Biochemist: The target is a cancer-related nucleoside-triphosphatase homolog from flowering plants, possibly just one domain of it: MAAAPSRCLLVTGPPVSPPKPSSFPPTTASRPHAPGFWYPQGVGKTTLVMRVFETLKGSHPNLTIRGFYTREVRESGERVGFEVVTLDGRSGLLSSSKVSSPESVRWPTVGKYKVDVASLESLALPELQVKEETDLFIIDEVGKMELFSSAFFPAVMRVIEYNIPVLATIPIPRHGQDIPGVARLRNHPGAAVFTLNTGNRDMMRDTIYNQLNSLLQNR
The starting binder is a nanobody: QVQLQESGGGLVMTGGSLRLSCAVSGRTDSVKATAWFRQAPGKEREFVSGMLYSDDSTYSADSVKDRFTISRDKTKNTVYLQMNSLKPEDTAVYYCAASLRFISSDNLKAGGRLYWGQGTQVTVSS

Computed backbone of the complex, before any changes:
Amino acid sequence: MAAAPSRCLLVTGPPVSPPKPSSFPPTTASRPHAPGFWYPQGVGKTTLVMRVFETLKGSHPNLTIRGFYTREVRESGERVGFEVVTLDGRSGLLSSSKVSSPESVRWPTVGKYKVDVASLESLALPELQVKEETDLFIIDEVGKMELFSSAFFPAVMRVIEYNIPVLATIPIPRHGQDIPGVARLRNHPGAAVFTLNTGNRDMMRDTIYNQLNSLLQNR
Amino acid sequence: QVQLQESGGGLVMTGGSLRLSCAVSGRTDSVKATAWFRQAPGKEREFVSGMLYSDDSTYSADSVKDRFTISRDKTKNTVYLQMNSLKPEDTAVYYCAASLRFISSDNLKAGGRLYWGQGTQVTVSS
């Protein structure tokens, strides 16, 4: 009897910094479309997840996919925080190094960033409601910032236990240890972990796409 | 909750034609596929014809592929089965079914996790 395939696919790995913007690629006269794209941009976990999302939507336009992703917010080239973006395009603050409002005094912090838990909850929690017509959840990221919300992790667990495909990102362990919520996901019996690095991103993207596609087609 | 109501069954002579209708109501914007199945006395229910709404592709069982055509009217939320050149072995209760989830053609043919109508009898006599 073959084991059932994992329905929760967790992407982890170090954040991949974009290349420094100070140089062109090497001479590539045979590549006329290179000028606006000197190095691969956003080659980390979020880029992989969104590439997979776009390929699935292209292959199966009628899929109902819910969830959210996160993206950097930059001012004058400096990263000043992160946003939560729902898959239908609504967005709001996740965290910022530039917030000085009275209510932000009590916000939790990660490094220099104050985390707007209320904003995260207002955007992410509605997208994690389990509905019969949902074919796939995308959750980028189940990480330290998001886990300051006491409502967020239970919502993630309800999604995972619902037994439909989930594609999520989690942070790489620090000092060999996950934070407790992430550890529970990584060790969940319905989860498979995919470790992204600079050498495997294309293969990993294809592997994750093929597994999700198979899960969707074999439901 | 999606609801499916078949109509159009009845008695017809060998060689004749019938058109079955399936009115789909409730959550119609969430329907991603529909299909017709049939069950003859003493037999298991079998796939007849189906449609995936992502690209309107259609699939039919080999026994009916040149005689039966599935179609839909998007504005009326109605699915049809045009049955031509009917044979006595086509006698069965015909069921309309729908999926609210993405479904492959193979799983649609297998009949899993679908919503079902109550069926309409088709009887083909010599």
């Amino acid at each position: 009897m073959a084991a059932a395939p994992s329905r929760c696919l967790l992407v982890t790995g170090p954040p991949v910094s974009p290349p420094k913007p100070s140089s062109f690629p090497p001479t590539t006269a045979s590549r006329p479309h290179a000028p606006g794209f000197w190095y691969p941009q956003g080659v980390g976990k979020t880029t992989l997840v969104m590439r997979v999302f776009e390929t699935l939507k292209g292959s199966h336009p009628n899929l109902t996919i819910r969830g959210f992703y996160t993206r950097e917010v930059r001012e004058s080239g400096e990263r000043v925080g992160f946003e939560v973006v729902t898959l239908d395009g609504r967005s709001g603050l996740l965290s910022s190094s530039k917030v000085s409002s009275p209510e932000s005094v009590r916000w939790p912090t990660v490094g220099k960033y104050k985390v707007d838990v209320a904003s995260l909850e207002s955007l992410a929690l509605p997208e994690l409601q389990v509905k019969e017509e949902t074919d796939l959840f995308i959750i980028d990221e189940v990480g330290k910032m998001e886990l300051f919300s006491s409502a967020f992790f239970p919502a993630v667990m309800r999604v995972i236990e619902y037994n439909i495909p989930v594609l999520a990102t989690i942070p790489i362990p620090r000092h060999g240890q996950d934070i407790p919520g992430v550890a529970r996901l990584r060790n969940h019996p319905g989860a498979a972990v995919f470790t992204l690095n600079t050498g495997n991103r294309d293969m990993m993207r294809d592997t994750i796409y093929n597994q999700l596609n198979s899960l969707l087609q074999n439901r | 909750q999606v609801q499916l109501q078949e109509s159009g069954g009845g008695l017809v002579m060998t060689g004749g034609s019938l058109r079955l209708s399936c009115a789909v109501s409730g959550r119609t914007d969430s329907v991603k596929a529909t299909a017709w199945f049939r069950q003859a006395p003493g037999k298991e229910r079998e796939f007849v014809s189906g449609m995936l709404y992502s690209d309107d592709s259609t699939y039919s069982a080999d026994s009916v592929k040149d005689r039966f055509t599935i179609s839909r009217d998007k504005t009326k939320n109605t699915v049809y089965l045009q049955m031509n050149s009917l044979k006595p072995e086509d006698t069965a209760v015909y069921y309309c079914a729908a999926s609210l989830r993405f479904i492959s053609s193979d799983n649609l043919k297998a009949g899993g996790r679908l919503y079902w109508g109550q069926g309409t009898q088709v009887t083909v006599s010599s």
Where is the site?

Structural biologist: Numbering each chain sequentially, it takes in the target's H60 to T64, E132, E133, D135 and the C-terminal L216 to R219. It is mostly loop, with T64 on a strand and L216 to N218 in a helix. All structures and binding changes here are computed, not measured. Each trial is compared with the parent sequence, the best design so far.

Biochemist: What does N107D do, in the nanobody's CDR3?

Structural biologist: It is predicted to be harmful. The swap adds a negative charge, but the model cannot place the nanobody reliably with or without it, so contacts offer no explanation.

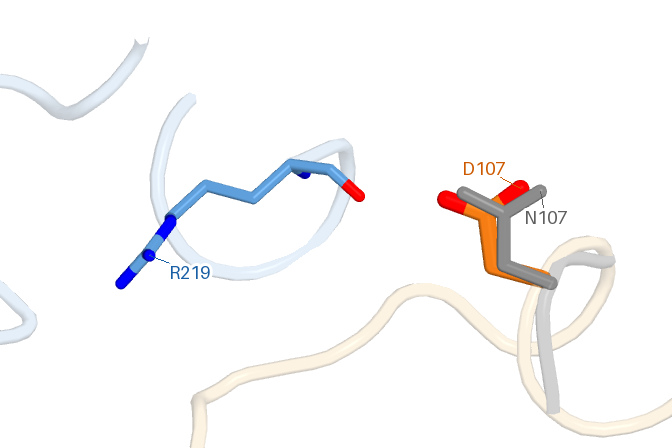
N107D near target R219, with the old binder laid onto the new pose, the old side chain gray, the new one orange and target residues blue. These views use one predicted model apiece and draw its polar contacts as dashes; the discussion ignores those that don't recur across predictions.

Biochemist: And S30H+F102Y, in CDR1 and CDR3?

Structural biologist: Computed binding goes down. The pose remains uncertain, and the effects of the two swaps cannot be separated.

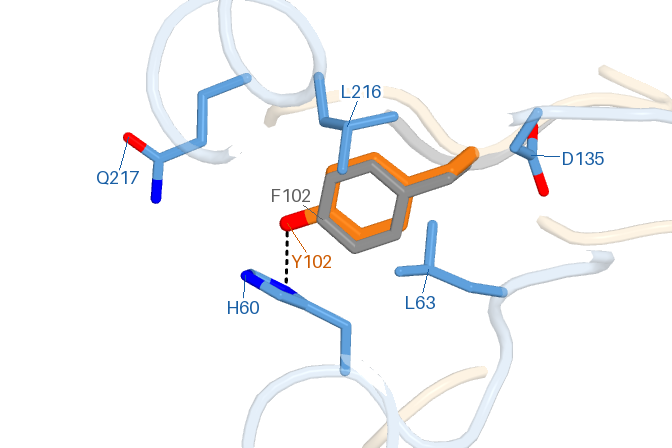
F102Y with target H60, L63, D135, L216 and Q217.

Biochemist: What about S30N alone?

Structural biologist: Predicted affinity falls. Asparagine is a little larger than serine and still polar, but there is no dependable pose to interpret.

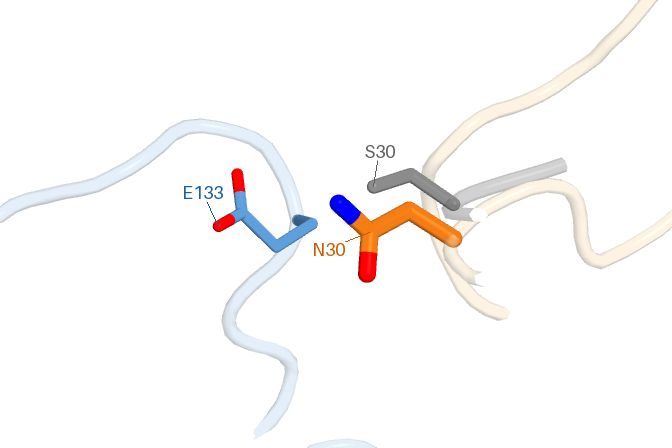
S30N with target E133.

Biochemist: How does L100I fare, in CDR3?

Structural biologist: It is predicted to bind far more tightly, and becomes the parent sequence. A credible pose emerges, with I100 resting against the target's E132 and E133. Isoleucine branches closer to the backbone than leucine, which may steady the loop or fit better against the glutamates' carbon stems.

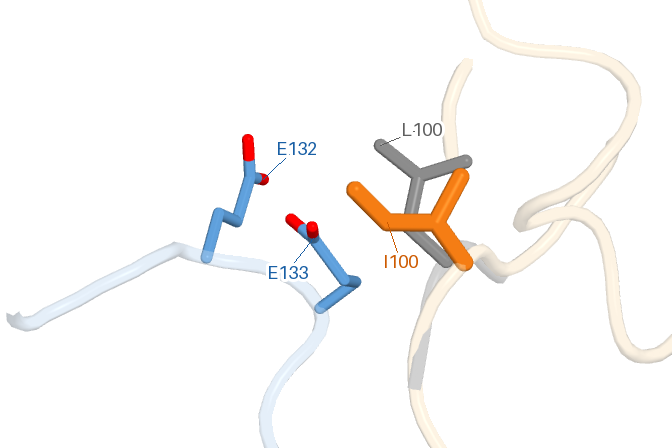
L100I with target E132 and E133.

Biochemist: Next door, R101H?

Structural biologist: That is predicted to weaken binding. The arginine lies against target E132, though close to the like-charged R219. Histidine contacts both and hydrogen-bonds to the E132 backbone. That looks reasonable, so I infer that a positive charge beside the glutamate is worth more than relieving the repulsion.

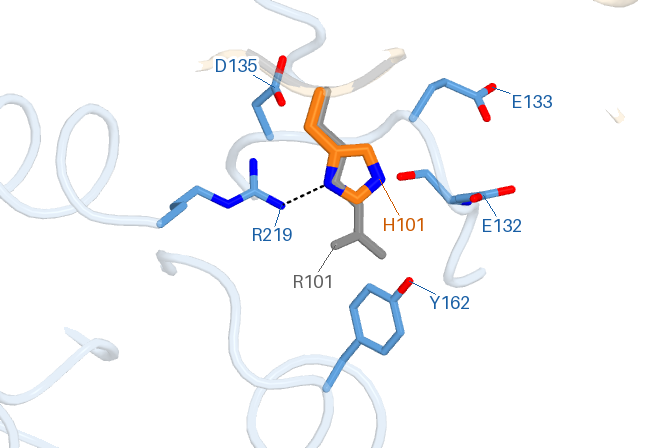
R101H with target E132, E133, D135, Y162 and R219.

Biochemist: What happens with I100L+D106S, both in CDR3?

Structural biologist: Computed binding drops sharply. Leucine only grazes the target's E132 and E133, where isoleucine sits snugly, and position 106 makes no lasting contact either way. Given the earlier single swap at 100, the return to leucine is the likelier cause.

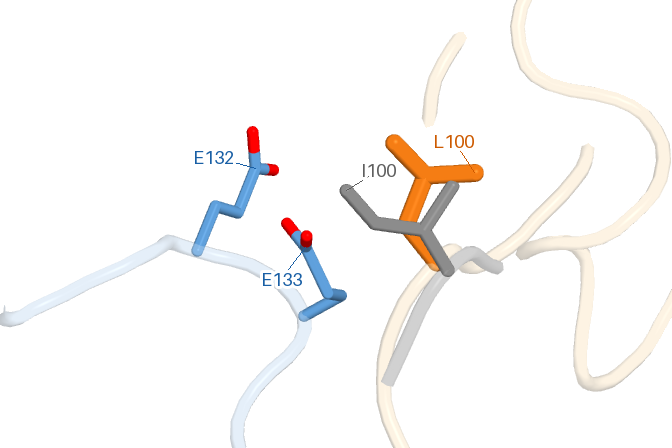
I100L with target E132 and E133.

Biochemist: And Y115M, toward the end of CDR3?

Structural biologist: It is predicted to be very harmful. Tyrosine leans on target E132 and hydrogen-bonds to it. Methionine has neither the ring nor the hydroxyl, and the pose becomes unreliable.

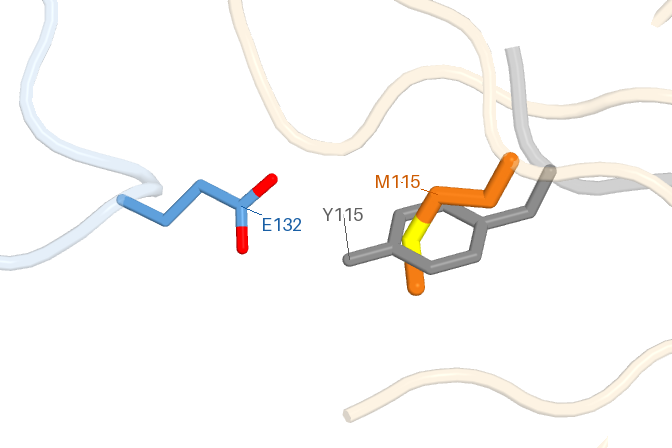
Y115M with target E132.

Biochemist: What about Y115A?

Structural biologist: Predicted affinity falls steeply, again with no trustworthy pose. Neither a flexible side chain nor a small one replaces tyrosine, suggesting that its hold on target E132 anchors the nanobody. Whether ring or hydroxyl matters more remains open.

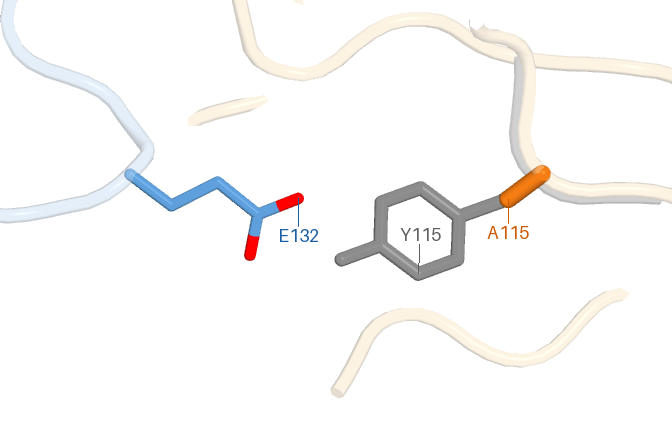
Y115A with target E132.

Biochemist: How about I100H+N107S?

Structural biologist: The pair is predicted to bind far more weakly. In the parent sequence, I100 meets the target's glutamates and N107 hydrogen-bonds to the backbone of target Q217 and R219. With a polar ring at 100 and a shorter side chain at 107, the model finds no convincing placement. Either swap could be responsible.

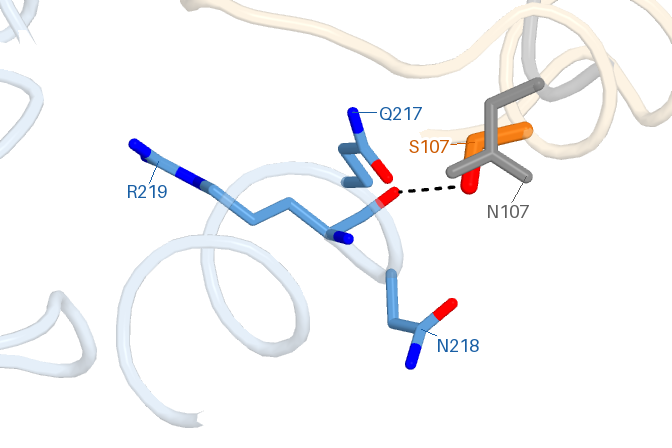
N107S with target Q217, N218 and R219.

Biochemist: And F102I+I103P, within CDR3?

Structural biologist: Computed binding goes far down, and the pose dissolves. F102 normally nestles among the target's H60, L63, D135, L216 and Q217, with its backbone hydrogen-bonded to D135, while I103 has no consistent contact. Losing the ring could leave a gap, or proline could distort the loop.

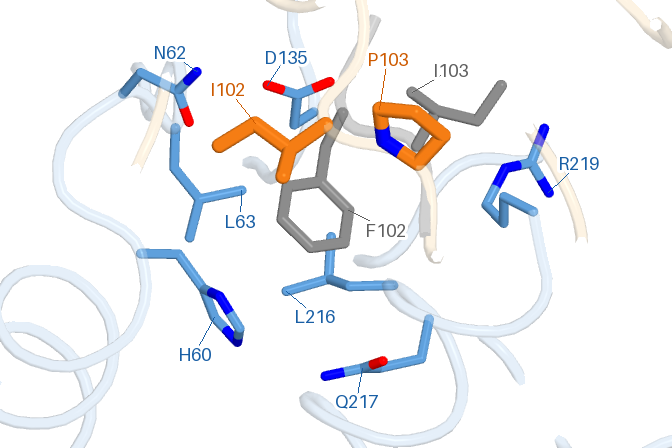
F102I+I103P laid onto the earlier design's pose, with target H60, N62, L63, D135, L216, Q217 and R219.

Biochemist: In CDR2, what does S54F do?

Structural biologist: It is predicted to weaken binding. Serine just brushes the target's P61 and N62. Phenylalanine settles against H60, but the nanobody's N107 loses its hydrogen bond to the target's Q217 backbone. Perhaps the bulky ring nudges the whole binder, gaining a contact here at a cost elsewhere.

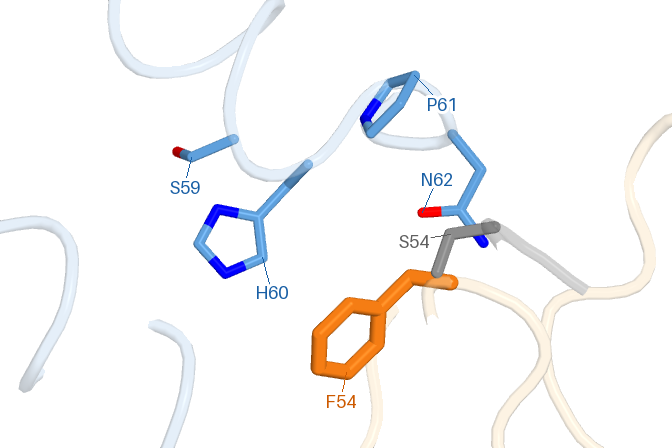
S54F with target S59, H60, P61 and N62.

Biochemist: What about N107Y?

Structural biologist: Predicted affinity falls. Tyrosine lies against the target's N218 and R219 but gives up asparagine's hydrogen bonds to the Q217 and R219 backbone. Surface contact apparently does not make up for them.

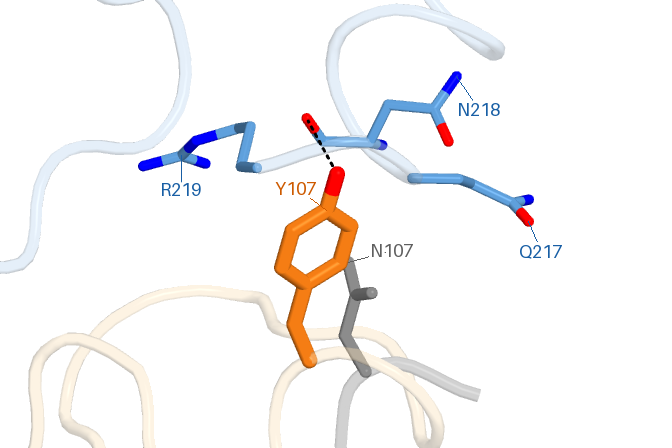
N107Y with target Q217, N218 and R219.

Biochemist: And S104R, also in CDR3?

Structural biologist: This is predicted to be harmful. Serine touches target Q217 and hydrogen-bonds to its backbone, whereas arginine keeps only the touch. A short side chain probably puts its polar group at the right distance.

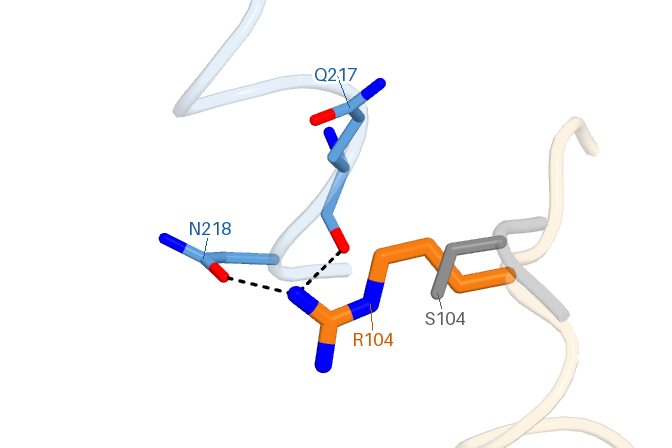
S104R with target Q217 and N218.

Biochemist: How does R27K+N107R do, in CDR1 and CDR3?

Structural biologist: Computed binding goes up, and both swaps enter the parent sequence. R27 forms salt bridges with the target's E132 and E133, while lysine keeps the one to E133. R107 loses asparagine's bond to the Q217 backbone, but still hydrogen-bonds to the R219 backbone and now lies against that residue. Combining a hydrogen bond with packing may help, though neither swap is tested alone.

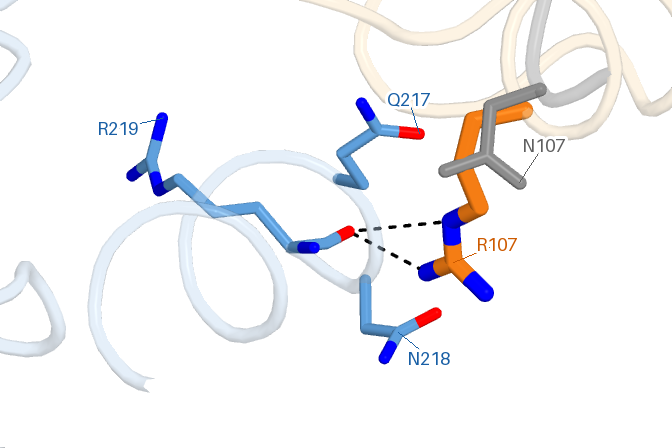
N107R with target Q217, N218 and R219.

Biochemist: Back in CDR1, S30G?

Structural biologist: It is predicted to bind more weakly. Serine's faint contact with target E133 disappears, although the nanobody's S54 now rests on target N62. The contact changes are small, so glycine's extra flexibility may be the cost.

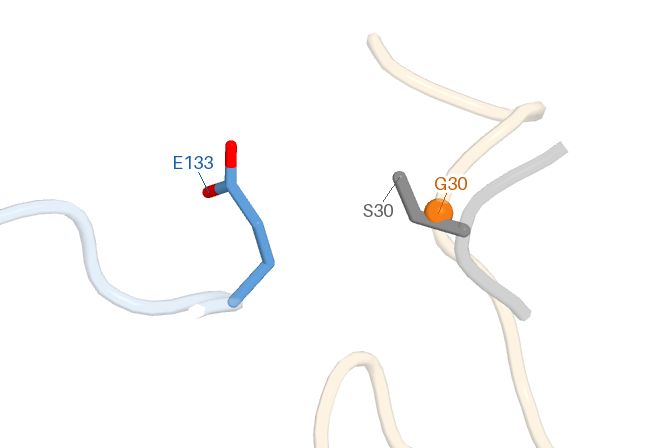
S30G with target E133.

Biochemist: What about F102L?

Structural biologist: Predicted affinity falls a long way, and the pose is no longer reliable. This single swap shows that being hydrophobic is not enough here. The broad, flat ring probably spans the space between the target's H60, L63 and L216 in a way leucine cannot.

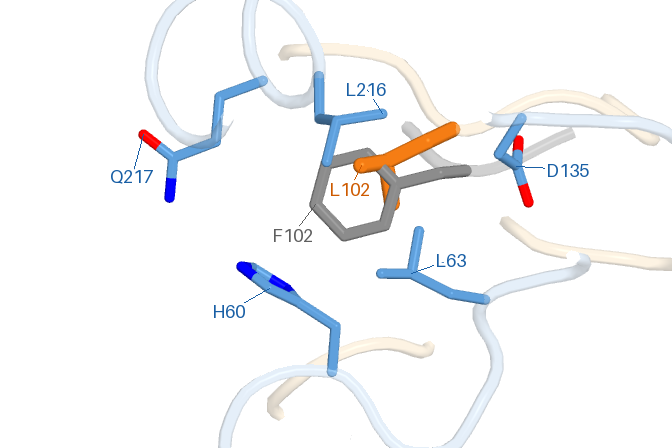
F102L with target H60, L63, D135, L216 and Q217.

Biochemist: And S30Y?

Structural biologist: It is predicted to strengthen binding, and is kept. Where serine hardly reaches target E133, tyrosine lies against both E133 and T64, and the nanobody's R107 gains contact with target N218. The large ring plausibly covers surface that smaller residues miss. Histidine and asparagine here were tried before a dependable pose existed, so they are not direct comparisons.

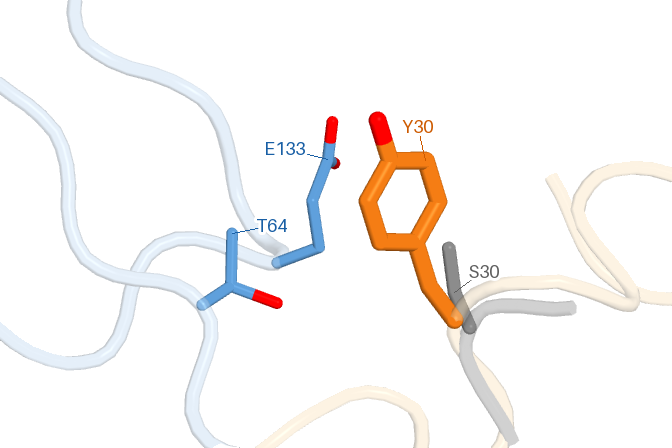
S30Y with target T64 and E133.

Biochemist: Which design is best overall?

Structural biologist: The one carrying R27K+S30Y+L100I+N107R: QVQLQESGGGLVMTGGSLRLSCAVSGKTDYVKATAWFRQAPGKEREFVSGMLYSDDSTYSADSVKDRFTISRDKTKNTVYLQMNSLKPEDTAVYYCAASIRFISSDRLKAGGRLYWGQGTQVTVSS
It is predicted to bind far more tightly than the start, though confidence in its interface is only moderate.

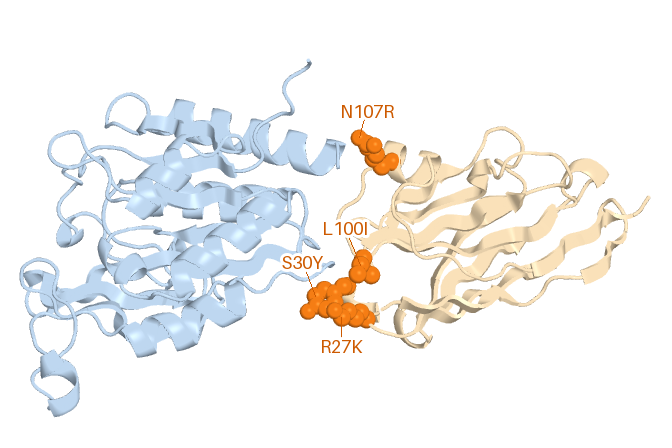
The whole final complex, with the target pale blue, the binder pale orange and side chains that differ from the start as orange spheres.

Biochemist: So what does this target want from a binder?

Structural biologist: The predictions favor a CDR3 built around phenylalanine at 102, seated among the target's H60, L63, D135, L216 and Q217. Against the target's E132 and E133, they favor isoleucine at 100, with tyrosine at 115 hydrogen-bonding to E132 and tyrosine at 30 covering E133 and T64.

Positive side chains complement the acidic residues. In the best design, the binder's K27 pairs with E133, R101 with E132 and K32 with D135, though K32 is never varied. Along the target's C-terminal end, the predictions favor hydrogen bonds to the backbone, made in that design by the small S104 to Q217 and the long R107 to N218.

They argue against leucine at 100 or 102, losing the tyrosine at 115, histidine at 101, glycine at 30, and bulky swaps at 54, 104 or 107 that cost hydrogen bonds to the target's backbone.